# Substitutions in a nanobody against a translation elongation factor-like protein

The nanobody covered a patch of strands and loops on a translation elongation factor-like protein from a Candidatus Acetothermia bacterium, a surface mixing charged and hydrophobic side chains.

Target, possibly one domain of the protein: MAHSEIEIGRVTDFFQRICVAAVKIHAGQALKVGDRICIRGPHTYIEQTVESLEVEHKAVTEVGGGSEVGLLVTLPQAEEEWPANIPRNGNTVHRIQEE

Starting nanobody: DVQLVESGGGLVQAGGSLRVSCAASGRTSSILVMGWFRQAPGKEREFVAAIGAKSGRTYYADSVKGRFTISRDSAKNTVYLQMNSLKPEDTAVYYCAALTGYTHSLTFTESEFNYWGQGTQVTVSS

Structure prediction before any mutation:
Amino acid sequence: MAHSEIEIGRVTDFFQRICVAAVKIHAGQALKVGDRICIRGPHTYIEQTVESLEVEHKAVTEVGGGSEVGLLVTLPQAEEEWPANIPRNGNTVHRIQEE
Amino acid sequence: DVQLVESGGGLVQAGGSLRVSCAASGRTSSILVMGWFRQAPGKEREFVAAIGAKSGRTYYADSVKGRFTISRDSAKNTVYLQMNSLKPEDTAVYYCAALTGYTHSLTFTESEFNYWGQGTQVTVSS
């Protein structure tokens, strides 16, 4: 099954112990709980469903462009399985649509 | 704001088990991590265990790994600490704590937690 990607934002920070990436949403884009996304960087590829979004430490179901959002990142429980594959500043976030 | 209430403390013999609970109320959706600290007489409060409120990831101090298990019932906003193979050095007041702020710290320290319970005494006799 083919899919397309639209870059919707960039990672500005990662808070490892709570598994939250700060993501700045591009103007004209949005992100919502239930979206399928990937996070891409030189050493990072993470594909997941958006399960949790926060703005100013409050849960939200959708966020629009120009906003910075806390995105819960799905990582393996065992940290030794993380190596380099974690979100980093400058990584791009993409919404995935499957055809 | 967040309120935390511990329960389940008591007296137990070395080698025994005990489960303590922490119920959270108030603005519970703001909680990022729930955890347990403990303080023995004459000592500073130390980290024991934590669980990510959304991720479900668990974290343990080295001194309790393999003996203690933290778990969460998200439907009830309640965190449990199952303490097995208890030793006299586990004797302490156990405090539930909630973290609502973002932090880059790779360790959990007392100063990072925003809300605290009143504590429950656990005493392990030799």
């Amino acid at each position: 099954m083919a899919h397309s990607e639209i870059e919707i934002g960039r990672v500005t920070d990662f808070f490892q112990r709570i598994c939250v990436a700060a993501v700045k949403i591009h103007a004209g884009q949005a992100l919502k709980v239930g979206d399928r996304i990937c996070i891409r960087g030189p050493h990072t590829y993470i594909e997941q469903t958006v399960e949790s979004l926060e703005v100013e430490h409050k849960a939200v179901t959708e966020v629009g462009g120009g906003s910075e959002v806390g995105l819960l990142v799905t990582l393996p429980q065992a940290e030794e399985e993380w190596p380099a594959n974690i979100p980093r500043n400058g990584n791009t976030v993409h919404r995935i649509q499957e055809e | 704001d967040v309120q935390l209430v511990e329960s389940g403390g008591g007296l137990v013999q070395a080698g025994g088990s005990l489960r303590v609970s922490c119920a959270a109320s108030g603005r519970t959706s703001s909680i990022l991590v729930m955890g347990w600290f403990r303080q023995a007489p004459g000592k500073e409060r130390e980290f024991v265990a934590a669980i990510g409120a959304k991720s479900g990831r668990t974290y343990y101090a080295d001194s309790v790994k393999g003996r203690f298990t933290i778990s969460r019932d998200s439907a009830k906003n309640t965190v449990y600490l199952q303490m097995n193979s208890l030793k006299p050095e586990d004797t302490a007041v156990y405090y539930c704590a909630a973290l609502t702020g973002y932090t880059h710290s790779l360790t959990f320290t007392e100063s990072e937690f925003n809300y605290w319970g009143q504590g429950t005494q656990v005493t392990v006799s030799s």

Numbering is sequential along each chain and follows no antibody scheme. Every structure and binding outcome here was computed, and none was measured.

The patch centred on target residues D13 to V20, where a loop of Q16, R17 and I18 joins two strands. It also took in the target's E54, H57, L72 and the loop around Q77 and W82. The nanobody reached it mainly through CDR2 and CDR3.

## S55W

All told, the S55W variant was predicted to bind far more weakly than the starting design. The CDR2 serine had rested against target C19, and the tryptophan variant could not be placed reliably. Crowding by the indole is plausible but unconfirmed.

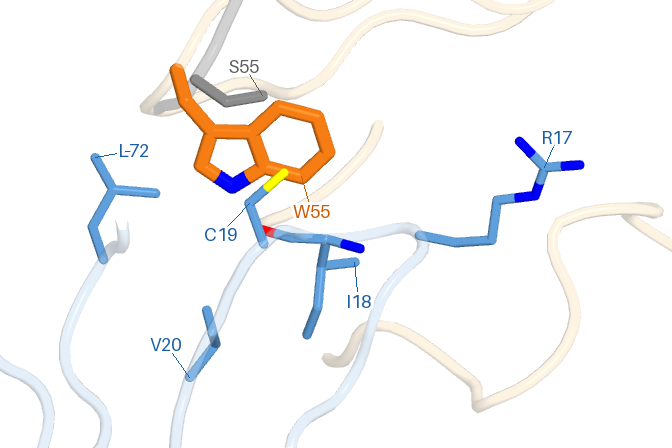
S55W laid onto the earlier pose near target R17, I18, C19, V20 and L72, with the old side chain gray, the new one orange and target residues blue. Dashes in these pictures mark polar contacts in a single prediction; the text goes by what most predictions agree on, which may be fewer bonds.

## H104N/L106D

The H104N/L106D design was expected to bind far less tightly than the start. In CDR3, H104 had hydrogen-bonded to target D13 and leaned on F15, while L106 lay against target Q16, its backbone bonded to R17. No dependable complex emerged. Both substitutions removed packing surface, but their effects could not be separated.

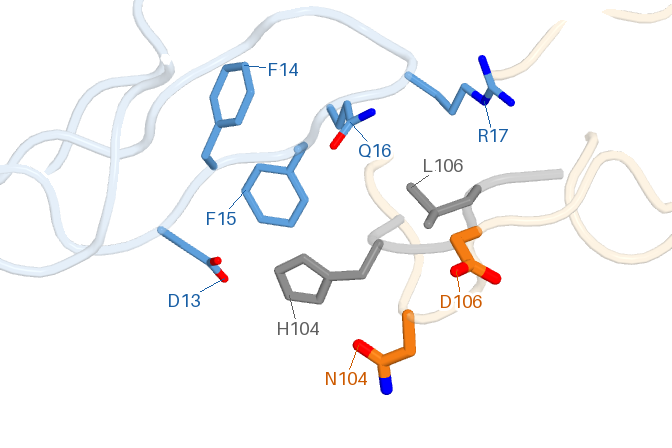
H104N/L106D laid onto the earlier pose beside target D13 to R17.

## S55A

For S55A, the predicted call was far worse. The serine's contact with target C19 gave way to an uncertain placement of the whole nanobody. The contacts did not explain so large a response to losing a hydroxyl.

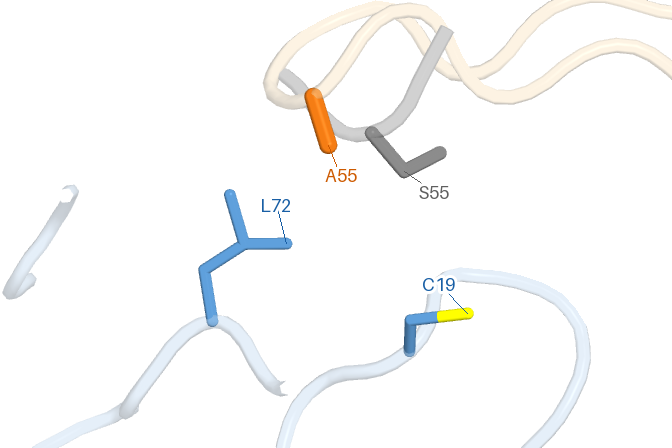
S55A beside target C19 and L72.

## S55N/T107V

The S55N/T107V variant was modelled as binding much like the start, which remained the best design so far. N55 only grazed target C19 and L72, and in CDR3, V107 brushed target R17 as the threonine had. Serine was therefore not indispensable at 55.

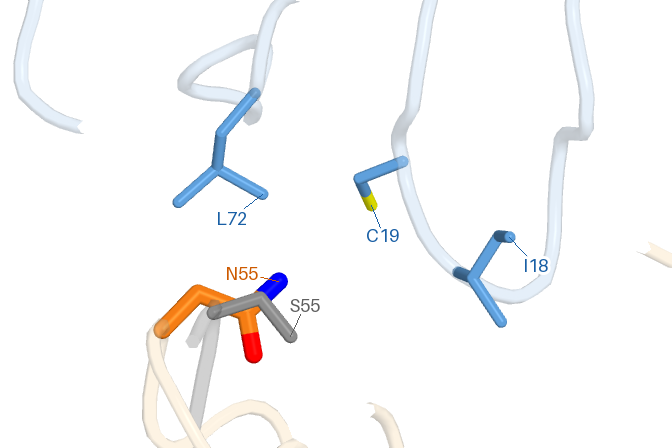
S55N near target I18, C19 and L72.

## G101E

With G101E, predicted binding was tighter, and this became the best design so far. Neither glycine nor glutamate at this CDR3 position held a steady contact, although the nanobody's R57 gained a hydrogen bond to the backbone of target L75. Replacing a flexible glycine may have steadied the loop.

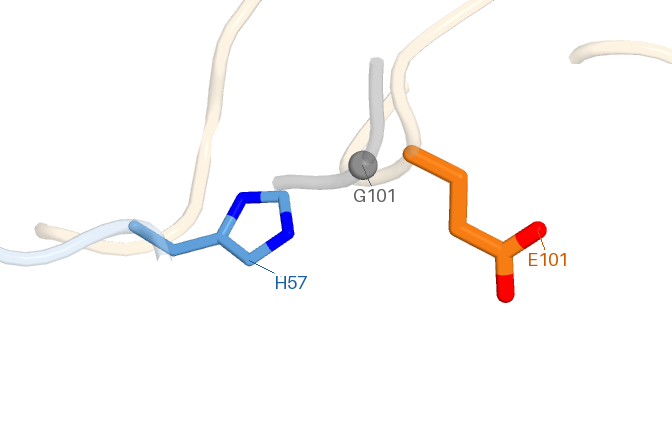
G101E with target H57.

## G56D/H104N

The computed verdict on G56D/H104N was far worse than the G101E design. G56 in CDR2 had no lasting target contact, whereas H104 had engaged target D13 and F15. The variant found no reliable binding position. H104N had now featured in two large losses, which cast suspicion on it, but it was never tried alone.

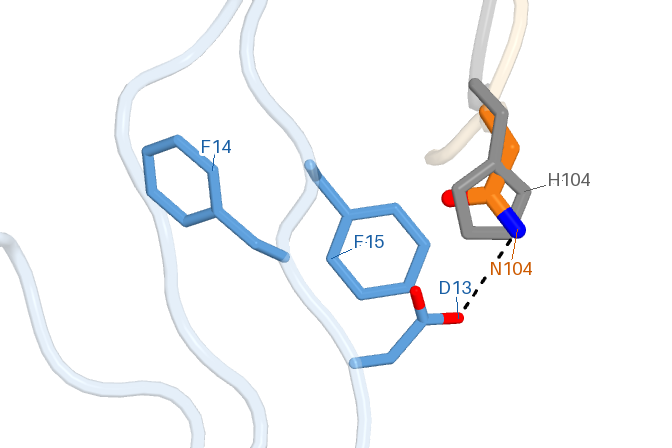
H104N beside target D13, F14 and F15.

## F108L

The F108L variant was predicted to bind far more weakly, with no trustworthy placement. The CDR3 phenylalanine had lain against target R17. An aromatic face suits arginine's flat, charged guanidinium group, and leucine probably could not supply that interaction.

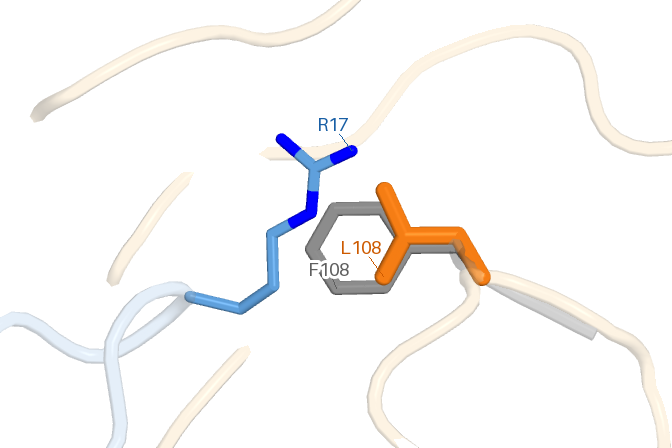
F108L laid onto the earlier pose next to target R17.

## T103S

T103S was expected to bind more tightly than the best design so far, and was carried forward with G101E. The CDR3 threonine had skimmed target F15, and the serine skimmed both F15 and R17. More telling, the nanobody's S105 gained a backbone hydrogen bond to target R17 and its E112 a salt bridge with it, while the bond from R57 to target L75 disappeared. Removing threonine's methyl group may have let CDR3 settle around the arginine.

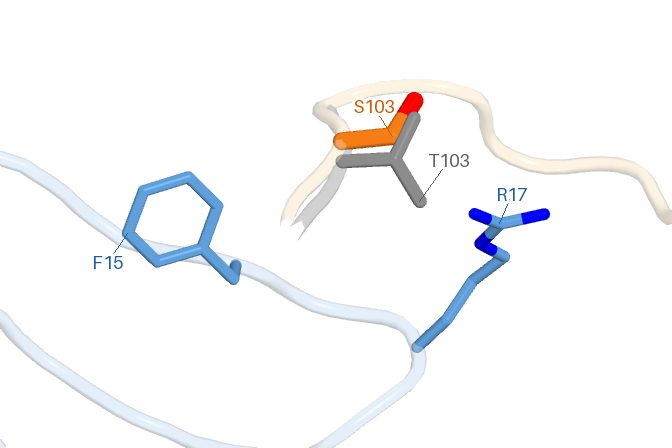
T103S near target F15 and R17.

## S55A with G101E/T103S in place

This time the predicted call for S55A was no real difference, and it was not kept. Alanine met target C19 as serine had, and the nanobody's R57 picked up contact with target A78. The substitution's effect evidently depended on its background; perhaps the altered CDR3 made the interface more forgiving.

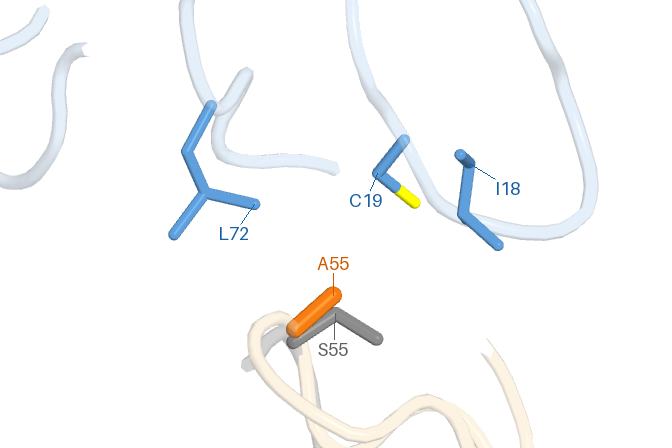
S55A among target I18, C19 and L72.

## H104K

The H104K variant was modelled as binding more weakly than the G101E/T103S design. Lysine still touched target D13 and F15, and replaced histidine's hydrogen bond to D13 with a salt bridge. Complementary charge was not enough, possibly because a flat ring fits against F15 better than a flexible chain does.

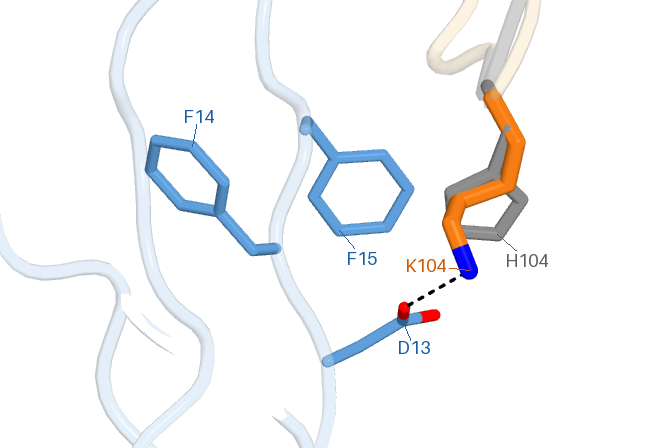
H104K beside target D13, F14 and F15.

## Y102K

Y102K was expected to bind far less tightly than the best design so far. This CDR3 tyrosine had nestled among target F15, I18 and H57, and with lysine the complex became uncertain. A slender, charged side chain was probably a poor filler for that largely hydrophobic site.

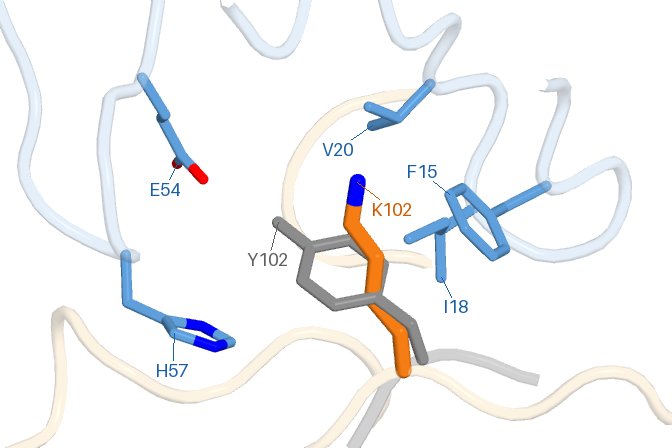
Y102K laid onto the earlier pose among target F15, I18, V20, E54 and H57.

## L106N/T107Q

For L106N/T107Q, the computed verdict was worse. L106 had by now been resting on target Q16 and W82, whereas asparagine only brushed Q16 and R17. Q107 kept threonine's backbone hydrogen bond to target R17, but the nanobody's T58 lost its backbone bond to target Q77. The lost leucine packing was a plausible cause, though the pair did not isolate it.

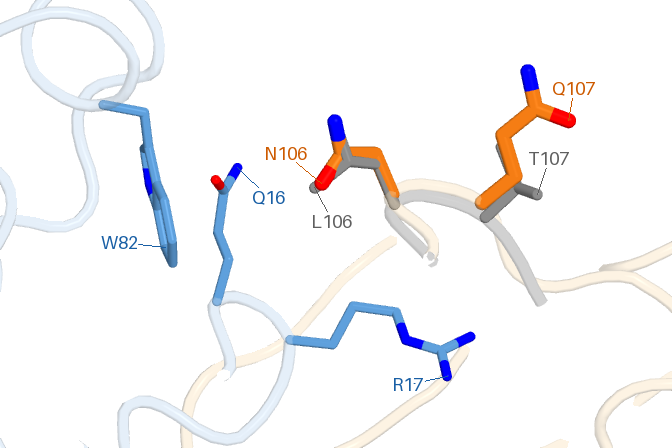
L106N/T107Q near target Q16, R17 and W82.

## L106P

The L106P variant was also predicted to bind more weakly. Proline gave up the contacts with target Q16 and W82 and formed no steady replacement. As with aspartate and asparagine, the inference was that this position benefits from leucine's hydrophobic reach, though proline also constrains the backbone.

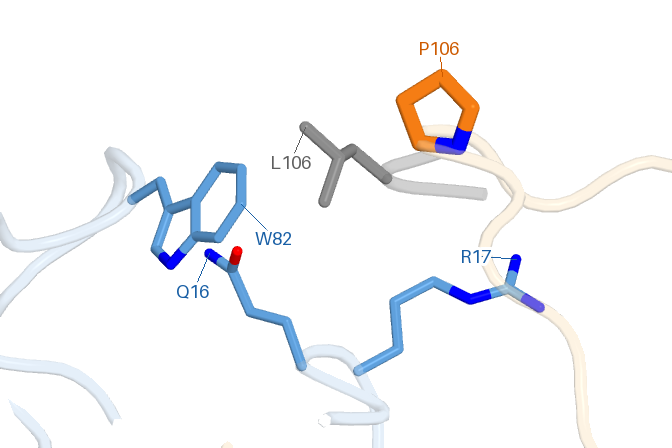
L106P near target Q16, R17 and W82.

## G52A/S55A

G52A/S55A was expected to bind more tightly, and became the best design so far. G52 in CDR2 had made no steady contact, but alanine's methyl group reached target I18, while A55 stayed against target C19. Since S55A alone had been neutral on this background, the gain probably came from that added hydrophobic contact, alone or in concert with A55.

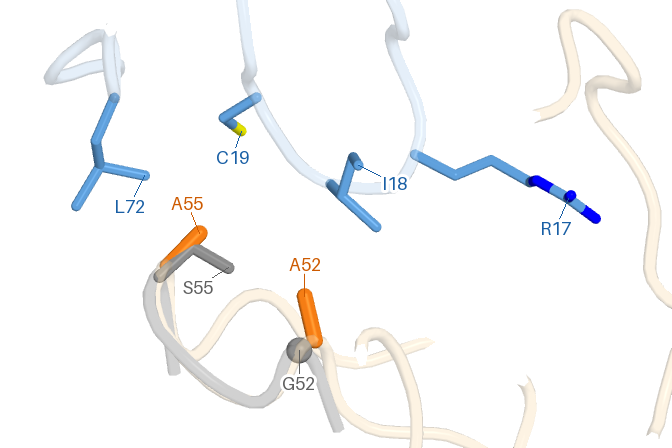
G52A/S55A beside target R17, I18, C19 and L72.

## Y59F

The predicted call for Y59F was no difference, and tyrosine stayed. This CDR2 ring remained against target R17 and W82, while the hydrogen bond to the R17 backbone was lost. The hydroxyl apparently contributed little.

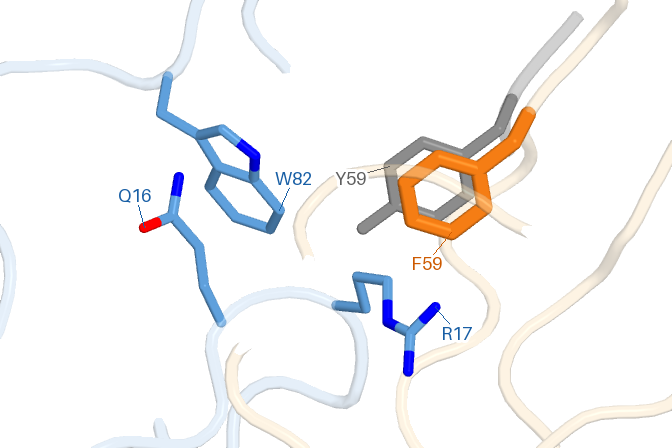
Y59F near target Q16, R17 and W82.

## A55E/L99N

The A55E/L99N variant was modelled as binding far more weakly than the best design so far. E55 kept alanine's contact with target C19 and added L72, and in CDR3, N99 grazed target R17 as leucine had. The nanobody's R57 gained contact with target C19 and a bond to the L75 backbone. However, its K54 left target L72, and its Y102 and S105 lost hydrogen bonds to target E54 and R17, respectively. A carboxylate may sit badly in this nonpolar spot, but L99N could equally have disturbed CDR3.

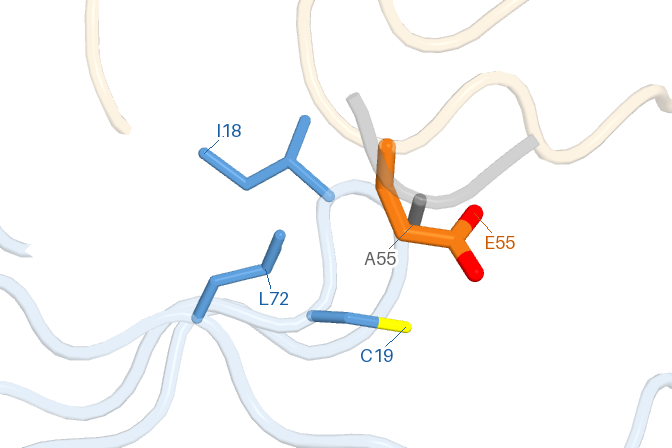
A55E among target I18, C19 and L72.

## What the predictions favor against this target

The best design overall carried G52A/S55A/G101E/T103S. It was predicted to bind far better than the start, with a confidently modelled interface.

Final nanobody: DVQLVESGGGLVQAGGSLRVSCAASGRTSSILVMGWFRQAPGKEREFVAAIAAKAGRTYYADSVKGRFTISRDSAKNTVYLQMNSLKPEDTAVYYCAALTEYSHSLTFTESEFNYWGQGTQVTVSS

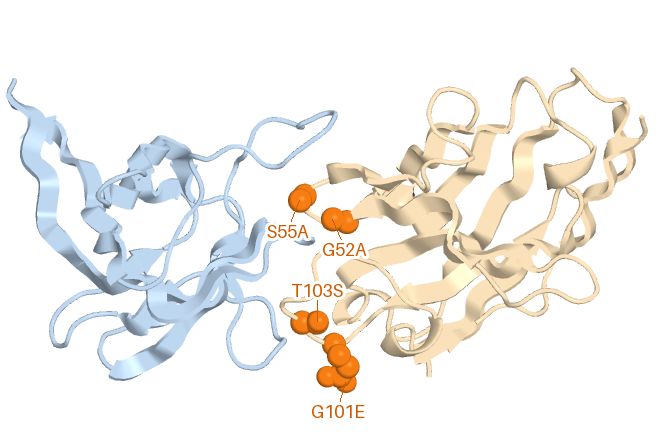
The final complex, with the target pale blue, the nanobody pale orange and side chains differing from the start as orange spheres.

The predictions favor a binder that surrounds target R17, with aromatic rings at 108 and 59, backbone hydrogen bonds from 105 and 107, and a glutamate at 112. They also favor tyrosine at 102 against target F15, I18 and H57, histidine at 104 against target D13 and F15, and leucine at 106 against target Q16. Alanine at 52 adds packing on target I18, while glutamate at 101 and serine at 103 seem to help indirectly. The salt bridge from the binder's K54 to target E54, and the contacts of its R57 and T58 with the target loop around Q77, persisted but were never tested by substitution.

The models argue against lysine at 102 or 104, leucine at 108 and proline at 106, and less conclusively against polar side chains at 106. At 55, serine was workable throughout and alanine only once CDR3 had changed; tryptophan, and possibly glutamate, are best avoided there.